# An antibody Fv on the strands of a peptidase inhibitor

The surface covered by this antibody Fv is a patch of β-strands and adjoining loops on a peptidase inhibitor from Streptomycetaceae. It combines arginines, small side chains and exposed backbone. Every structure here is a computer model, and every verdict on binding is a prediction drawn from such a model, not a measurement.

Target sequence: MTTGFFGAALALAPAAQAGAASATGYDNCASGWICFYSEKDGGGQKCQWSGNSTDTRSQCSWMRAGTNTRSVYNHTGSRFHYYHGINYTNRIGSTTAGNRGNLAGTYTIGSLCAGSCPG

Starting design: VH: QVQLVQSGAEVKKPGASVKVSCKASGYIFTYDKISWVRQAPGQGIEWMGWILPDGTLTNYAQKVQGRVTMTTDRSTSTAYMDLRSLRSDDTAVYYCARNENNEDYADSTSYAFDVWGQGTTVTVSS VL: DVVMTQSPLSLPVTLGQPASISCRSSQSLLDPDGDSYLNWFQQRPGQSPRRLIYKASNRDSGVPDRFSGSGSGTDFTLKISRVEAEDVGFYYCMQDYETPYTFGGGTKVEIK

A model of the two together, with the target as the first chain:
């Protein structure tokens, strides 16, 4: 895994998009990104990351507002783990590289980590 | 029923290339990864990599990196594995296998290798 | 890379008797949610592999209930409660925790 060697600037680019999410499902999740959606089947509002985040709520307005995450597309080469709390606390689950689909929809996400991650 | 059907046996000389096909049927060929593995005679099983059916992402094992190209043709629901610069130790049965993506449960463990092709014997000899 | 070690390499068993195959990984396969990313496959003579068990203990559809998987983290076991003639072949464990996905060396089950 060497994709993180694009330089620190790419690692700083993962920020929540402020804007209307696509209604066409997962098509707006480009390769290299993990995308989380406020509705099932890639619907609603989207926030995306290309690497770890210790506090997704600071970067994603609908996560900060307490909206449960309902679908995900991990369009990266690494498994991503996501957590209810910030700083990788209260682990929820993971999505393997290349997979997409619906989540239980019963939780909010506070942090996420690619690859080798804390329990 | 889900099936993966592979192309027939190949005999190649060292330095040549081989392209093995894997035609999927019985499911929608869109979002489940296709993995390629191989099994040398009398040996265990070695993973070579996977590809997303839309071609946007591949993941290759280091041992074959630089010599392998995996592609798909969505119009025929077919995955391909092209292995170049063949050596005698590439002699093996090559399998494709599906990594099922369960779009209902993306926050749980994925289902690896739930369906396998019948295998394609590739023999590399001078 | 995660190294998967199976034992025994050869397992002669008597029809109707139990069989047990061990698999050990060089690092934990445990997801924090309690799942272990360990799978078991059967390869009958002349056939492609068939998945028996996923997530360490979940039996695949159509797999007889005499097959069971157990274990967590680094140590896993596949059991056949009563071996039948059709169970002859090779058995492999495989981890899908991280790439490269890796297999154990295999266990040959045969009737003695």

Numbering is sequential along each chain, with HC marking the binder's heavy chain and LC its light chain. Initially, the HC loops cover target H75 and much of the stretch from T95 to Y107, while CDR-L1 faces target R79 and R91. Each mutant is built on the best design so far and compared with it.

## The heavy-chain loops and CDR-L1

With HC L57->K and HC A106->S, the binder is predicted to bind far less tightly. No reliable pose emerges, and neither mutation is kept. HC L57 rests against target H75 and T76, while HC A106 lies on target G101 and hydrogen-bonds through its backbone to target T95 and N102. A charge at the first site or a hydroxyl at the second could spoil these close fits.

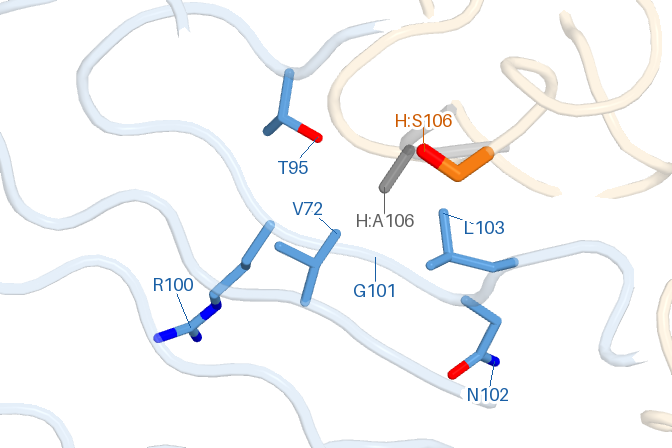
HC A106->S beside target T95, G101 and N102, with the old side chain gray, the new one orange and the target blue. Each close-up shows one of several predicted models, with close polar atoms joined by dashes; the discussion ignores those that don't recur across predictions.

As a result of HC Y105->K, LC P32->W and LC E98->L, predicted affinity is gained. All three are carried forward. Where LC P32 lay against target R91 and G119, tryptophan covers target I92 and G93 and hydrogen-bonds to the I92 backbone. LC L98 reaches target G115, where glutamate had no lasting contact, and LC Y97 settles against target R79. HC 105 only grazes target N102 in either form. Added nonpolar contact plausibly helps, though the credit cannot be divided.

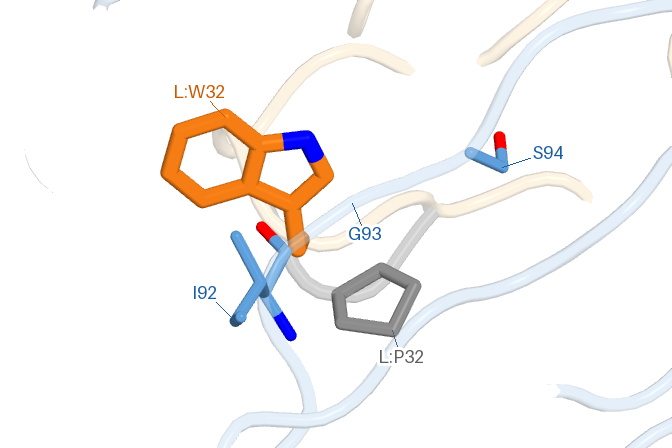
LC P32->W beside target I92, G93 and S94.

## CDR-H3 and its neighbours

Should HC Y31->F, HC L57->I, HC D104->S and HC A106->L be adopted, the target is expected to be held far more weakly. The mutant finds no dependable pose and is dropped. Phenylalanine lacks the hydroxyl available to HC Y31 for its hydrogen bond with target R100, isoleucine reshapes the contact with target H75, and leucine may crowd target G101. HC D104 has only a glancing contact to lose.

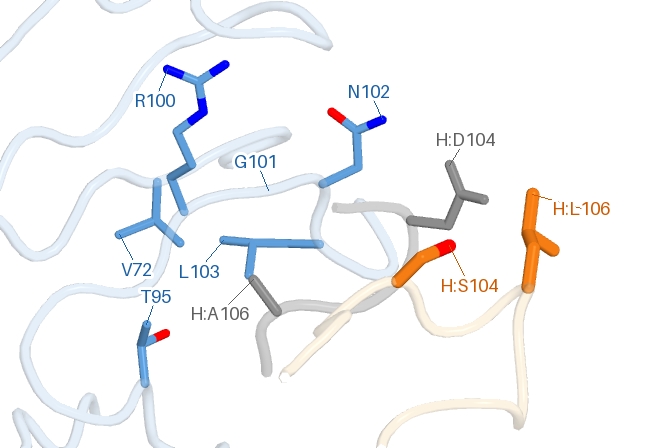
HC A106->L and HC D104->S near target T95, G101 and N102.

Following HC N102->L and LC Y97->G, the modelled complex is much less stable. Its pose is uncertain, and both mutations are discarded. HC N102 merely brushes target R100, whereas LC Y97 lies against target R79 and hydrogen-bonds to both R79 and R91. An aromatic ring suits the flat end of an arginine, so its removal is the likelier cause.

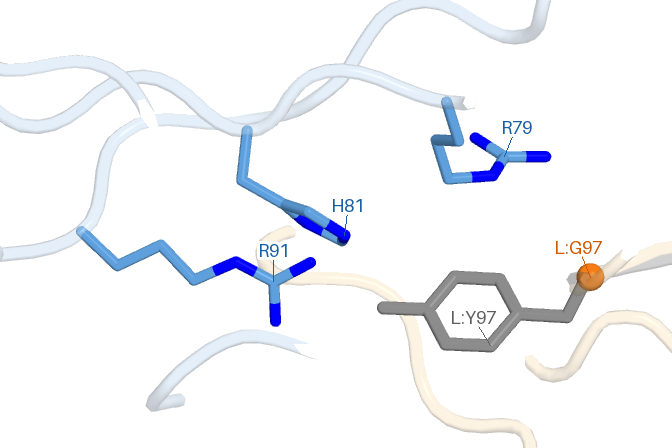
LC Y97->G beside target R79, H81 and R91.

With HC A106->H alone, the binder is predicted to bind less tightly. Histidine touches target A104, giving up alanine's contact with target G101 and its backbone bonds to T95 and N102. The pose shifts: HC K33 gains a hydrogen bond to target N99, but HC E103 loses its salt bridge to target R100. The ring seems too large for the loop to lie flush against the strand, and alanine stays.

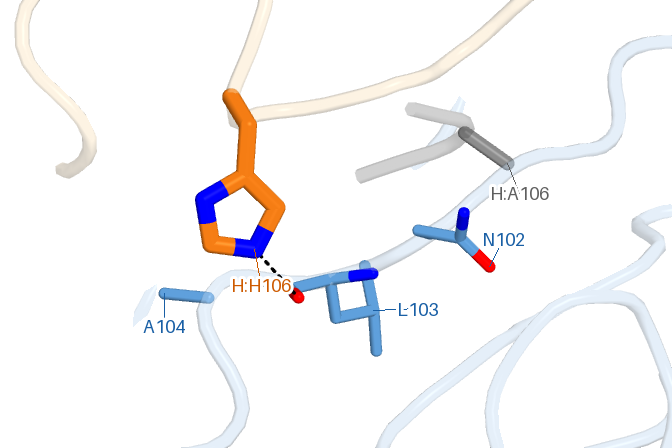
HC A106->H beside target N102, L103 and A104.

## The charged side chains

As a result of HC E103->D, LC Y37->S and LC Y101->R, much of the predicted affinity is lost. No convincing pose forms, and the mutant is set aside. Aspartate shortens the side chain that pairs with target R100, while the two tyrosines only skim target R79 and T96, respectively. They may support the binder's own loops, but the contacts do not identify a cause.

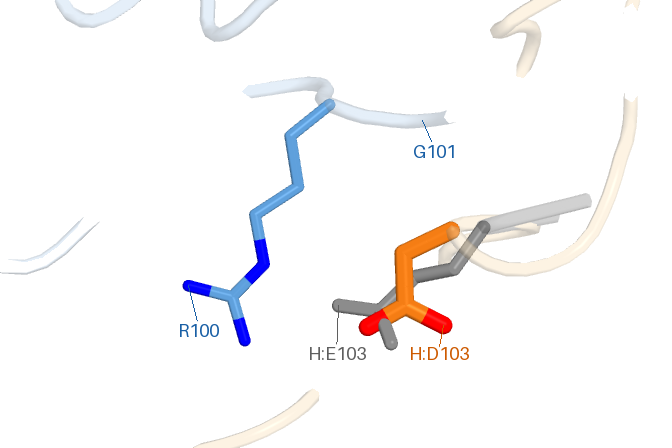
HC E103->D beside target R100 and G101.

Should HC D107->E be adopted, the target is expected to be held about equally tightly. Glutamate preserves the hydrogen bonds to target S94, A104 and Y107 and the contact with L103, while leaning on target Y107 instead of Y82. The site apparently has room for either acid, and aspartate is retained.

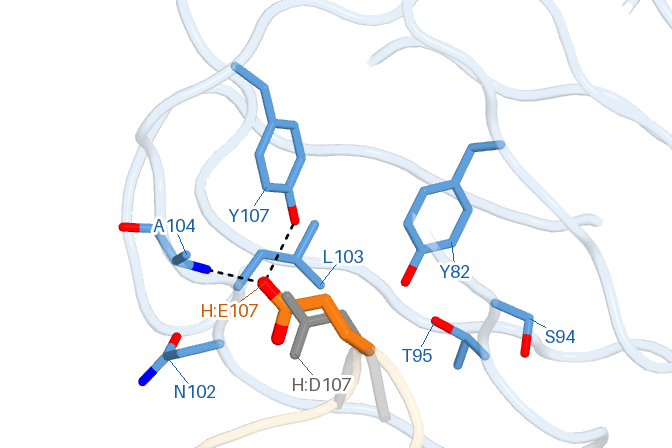
HC D107->E among target Y82, S94, L103, A104 and Y107.

Following HC Y31->F, HC A106->L, HC Y111->G and LC D31->S, the modelled complex is far less stable. It has no trustworthy pose, and nothing is kept. Besides again removing the hydroxyl near target R100 and adding bulk over G101, this mutant deletes the charge of LC D31, which forms a salt bridge with target R91 and a hydrogen bond with S94. HC Y111 has no persistent target contact, though glycine could loosen its loop.

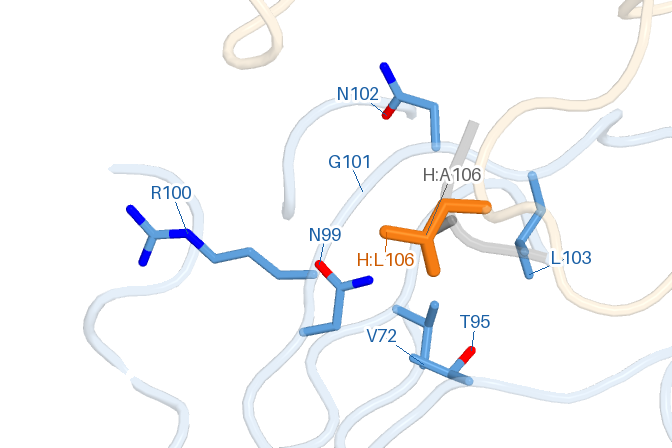
HC A106->L beside target T95, G101 and N102.

With HC E103->V, LC D31->R and LC Y37->N, the binder is predicted to bind much less tightly. The mutant lacks a credible pose and is dropped. The acids that pair with target R100 and R91 both disappear, along with a tyrosine at the edge of target R79. Arginine at LC 31 would face the like charge of target R91, a plausible but unisolated cause.

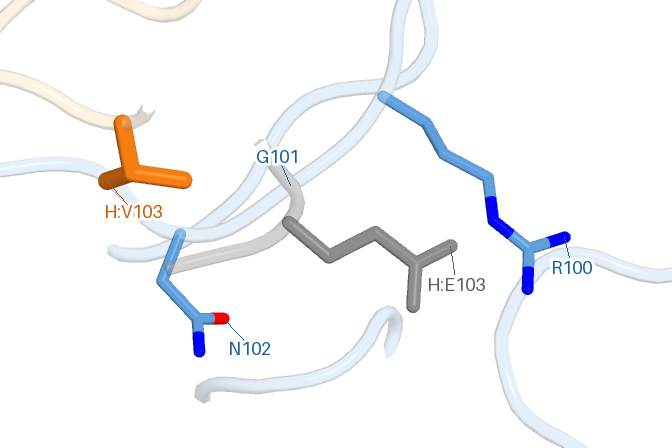
HC E103->V beside target R100, G101 and N102.

As a result of HC K33->Y alone, predicted affinity falls steeply. No well-defined pose remains, so lysine stays. HC K33 donates a hydrogen bond to the backbone of target A97, and a rigid, bulky ring probably cannot take the place of this slender, flexible donor.

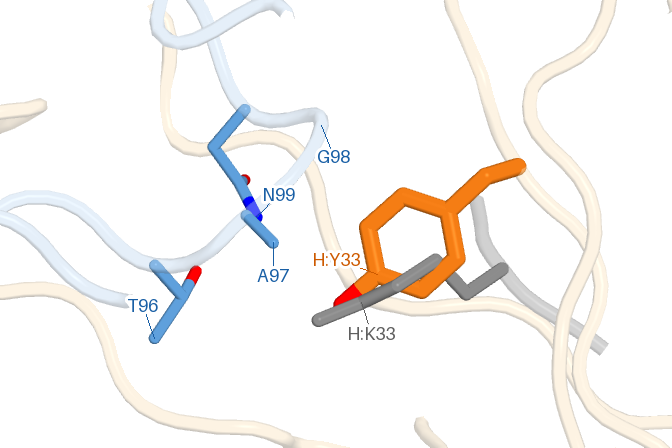
HC K33->Y beside target T96, A97, G98 and N99.

## The strands around target G93 and G101

Should HC E103->P and LC W32->V be adopted, the target is expected to be held more tightly. Both are carried forward. Proline gives up the packing and salt bridge with target R100 but keeps the backbone bond to target N102, perhaps while stiffening the loop. Valine loses tryptophan's hydrogen bond yet touches target R91 as well as I92 and G93. Elsewhere, LC Q27 and LC T99 gain hydrogen bonds to target S116 and G77, and HC T56 loses one to target S31. Whichever mutation drives the gain, the R100 salt bridge is dispensable here.

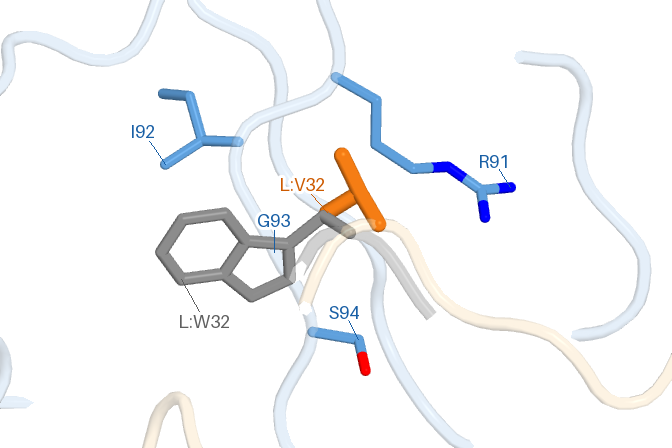
LC W32->V beside target R91, I92 and G93.

Following HC E100->Y, the modelled complex is more stable. Tyrosine is kept, although it only brushes target N99, where glutamate had no lasting contact. HC S108 gains a backbone bond to target S94, HC T56 regains its bond to target S31, and LC Y37 rests on target R79. Hydrogen bonds to target Y107 and S116 lapse. The benefit may come indirectly, through the shape of CDR-H3.

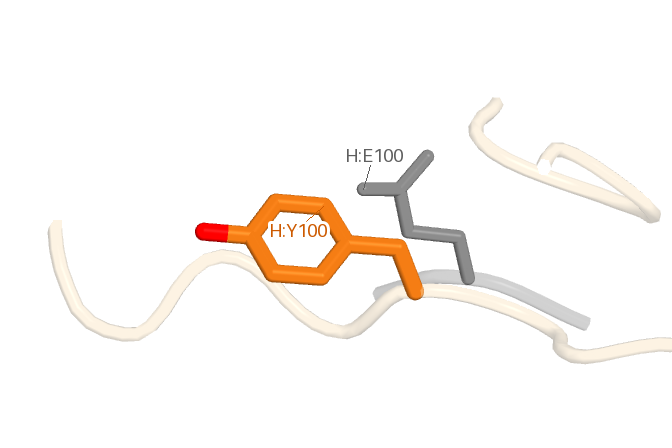
HC E100->Y, with no target residue near enough to be drawn.

## The target's H75 to H81 segment

With HC T30->S, LC Y37->G and LC Y97->E, the binder is predicted to bind less tightly. None is kept. Glycine abandons target R79, and glutamate, despite its complementary charge, scarcely reaches it, forfeiting LC Y97's packing on target R79 and H81 and its hydrogen bonds to R79 and R91. LC D31 also loses its bonds to target R91 and S94. HC S30 just grazes target R100, and new CDR-H3 hydrogen bonds do not compensate. The rings probably help seat the light chain.

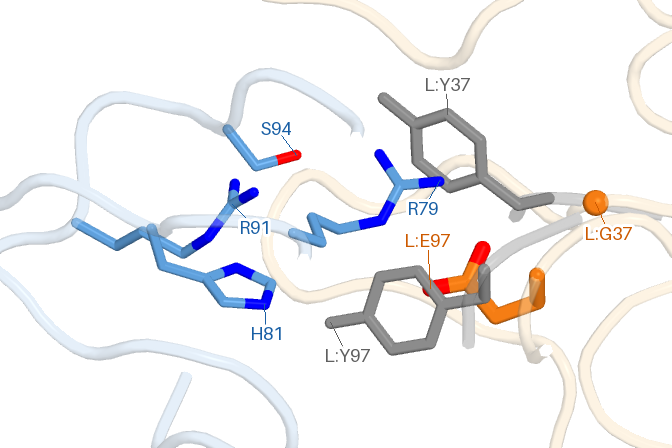
LC Y97->E and LC Y37->G near target R79, H81 and R91.

As a result of HC I28->T, HC L52->I, HC P53->A and LC T99->N, predicted affinity is gained. All four are kept. LC N99 hydrogen-bonds to the backbone of target G77, which threonine by now hardly touches. HC I52 covers target G98 as leucine did, and HC 28 and 53 make no sustained target contact. LC L98 leaves target G115 and S116, and HC T56 lets go of target S31. The asparagine bond may contribute, but its effect is not isolated.

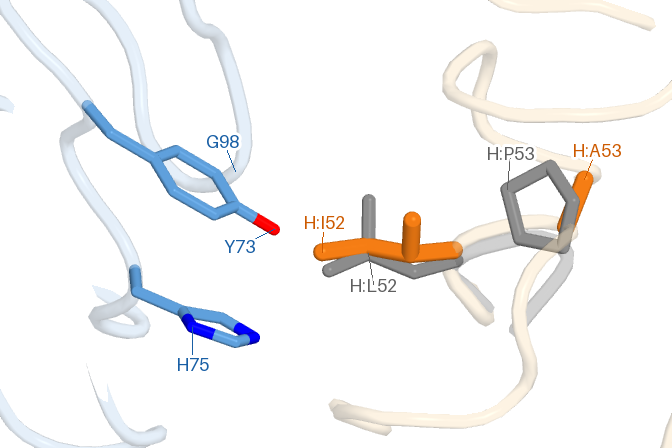
HC L52->I and HC P53->A near target Y73, H75 and G98.

## What this target wants from a binder

This last mutant is the best design overall, with a confidently modelled interface and far stronger predicted binding than the starting design.

Final design: VH: QVQLVQSGAEVKKPGASVKVSCKASGYTFTYDKISWVRQAPGQGIEWMGWIIADGTLTNYAQKVQGRVTMTTDRSTSTAYMDLRSLRSDDTAVYYCARNYNNPDKADSTSYAFDVWGQGTTVTVSS VL: DVVMTQSPLSLPVTLGQPASISCRSSQSLLDVDGDSYLNWFQQRPGQSPRRLIYKASNRDSGVPDRFSGSGSGTDFTLKISRVEAEDVGFYYCMQDYLNPYTFGGGTKVEIK

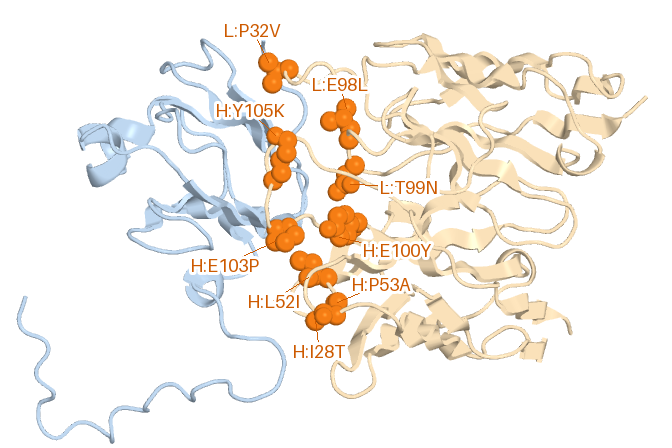
The whole final complex, with the target pale blue, the binder pale orange and side chains that differ from the start as orange spheres.

The predictions favor a CDR-H3 that lies close along the target's backbone, with a small alanine at HC 106 over target G101 and backbone bonds from HC 103 and 106 to target N102. Proline suits HC 103, and either acid serves at HC 107. They also favor lysine at HC 33 for the target A97 backbone and tyrosine at HC 100, which appears to act indirectly.

Support for the other positions comes from combined mutations and modelled contacts. These point to tyrosine at HC 31 against target R100, and nonpolar side chains at HC 50, 52 and 57 over target A97, G98 and H75. In the light chain they suggest an acid at LC 31 for target R91, a nonpolar residue at LC 32 over target G93, tyrosines at LC 37 and 97 near target R79, and asparagine at LC 99 for the target G77 backbone.

The clearest things to avoid are bulk at HC 106 and a ring in place of HC K33. More tentatively, the predictions discourage removing the LC 31 charge or trading the tyrosines near target R79 for small or acidic residues.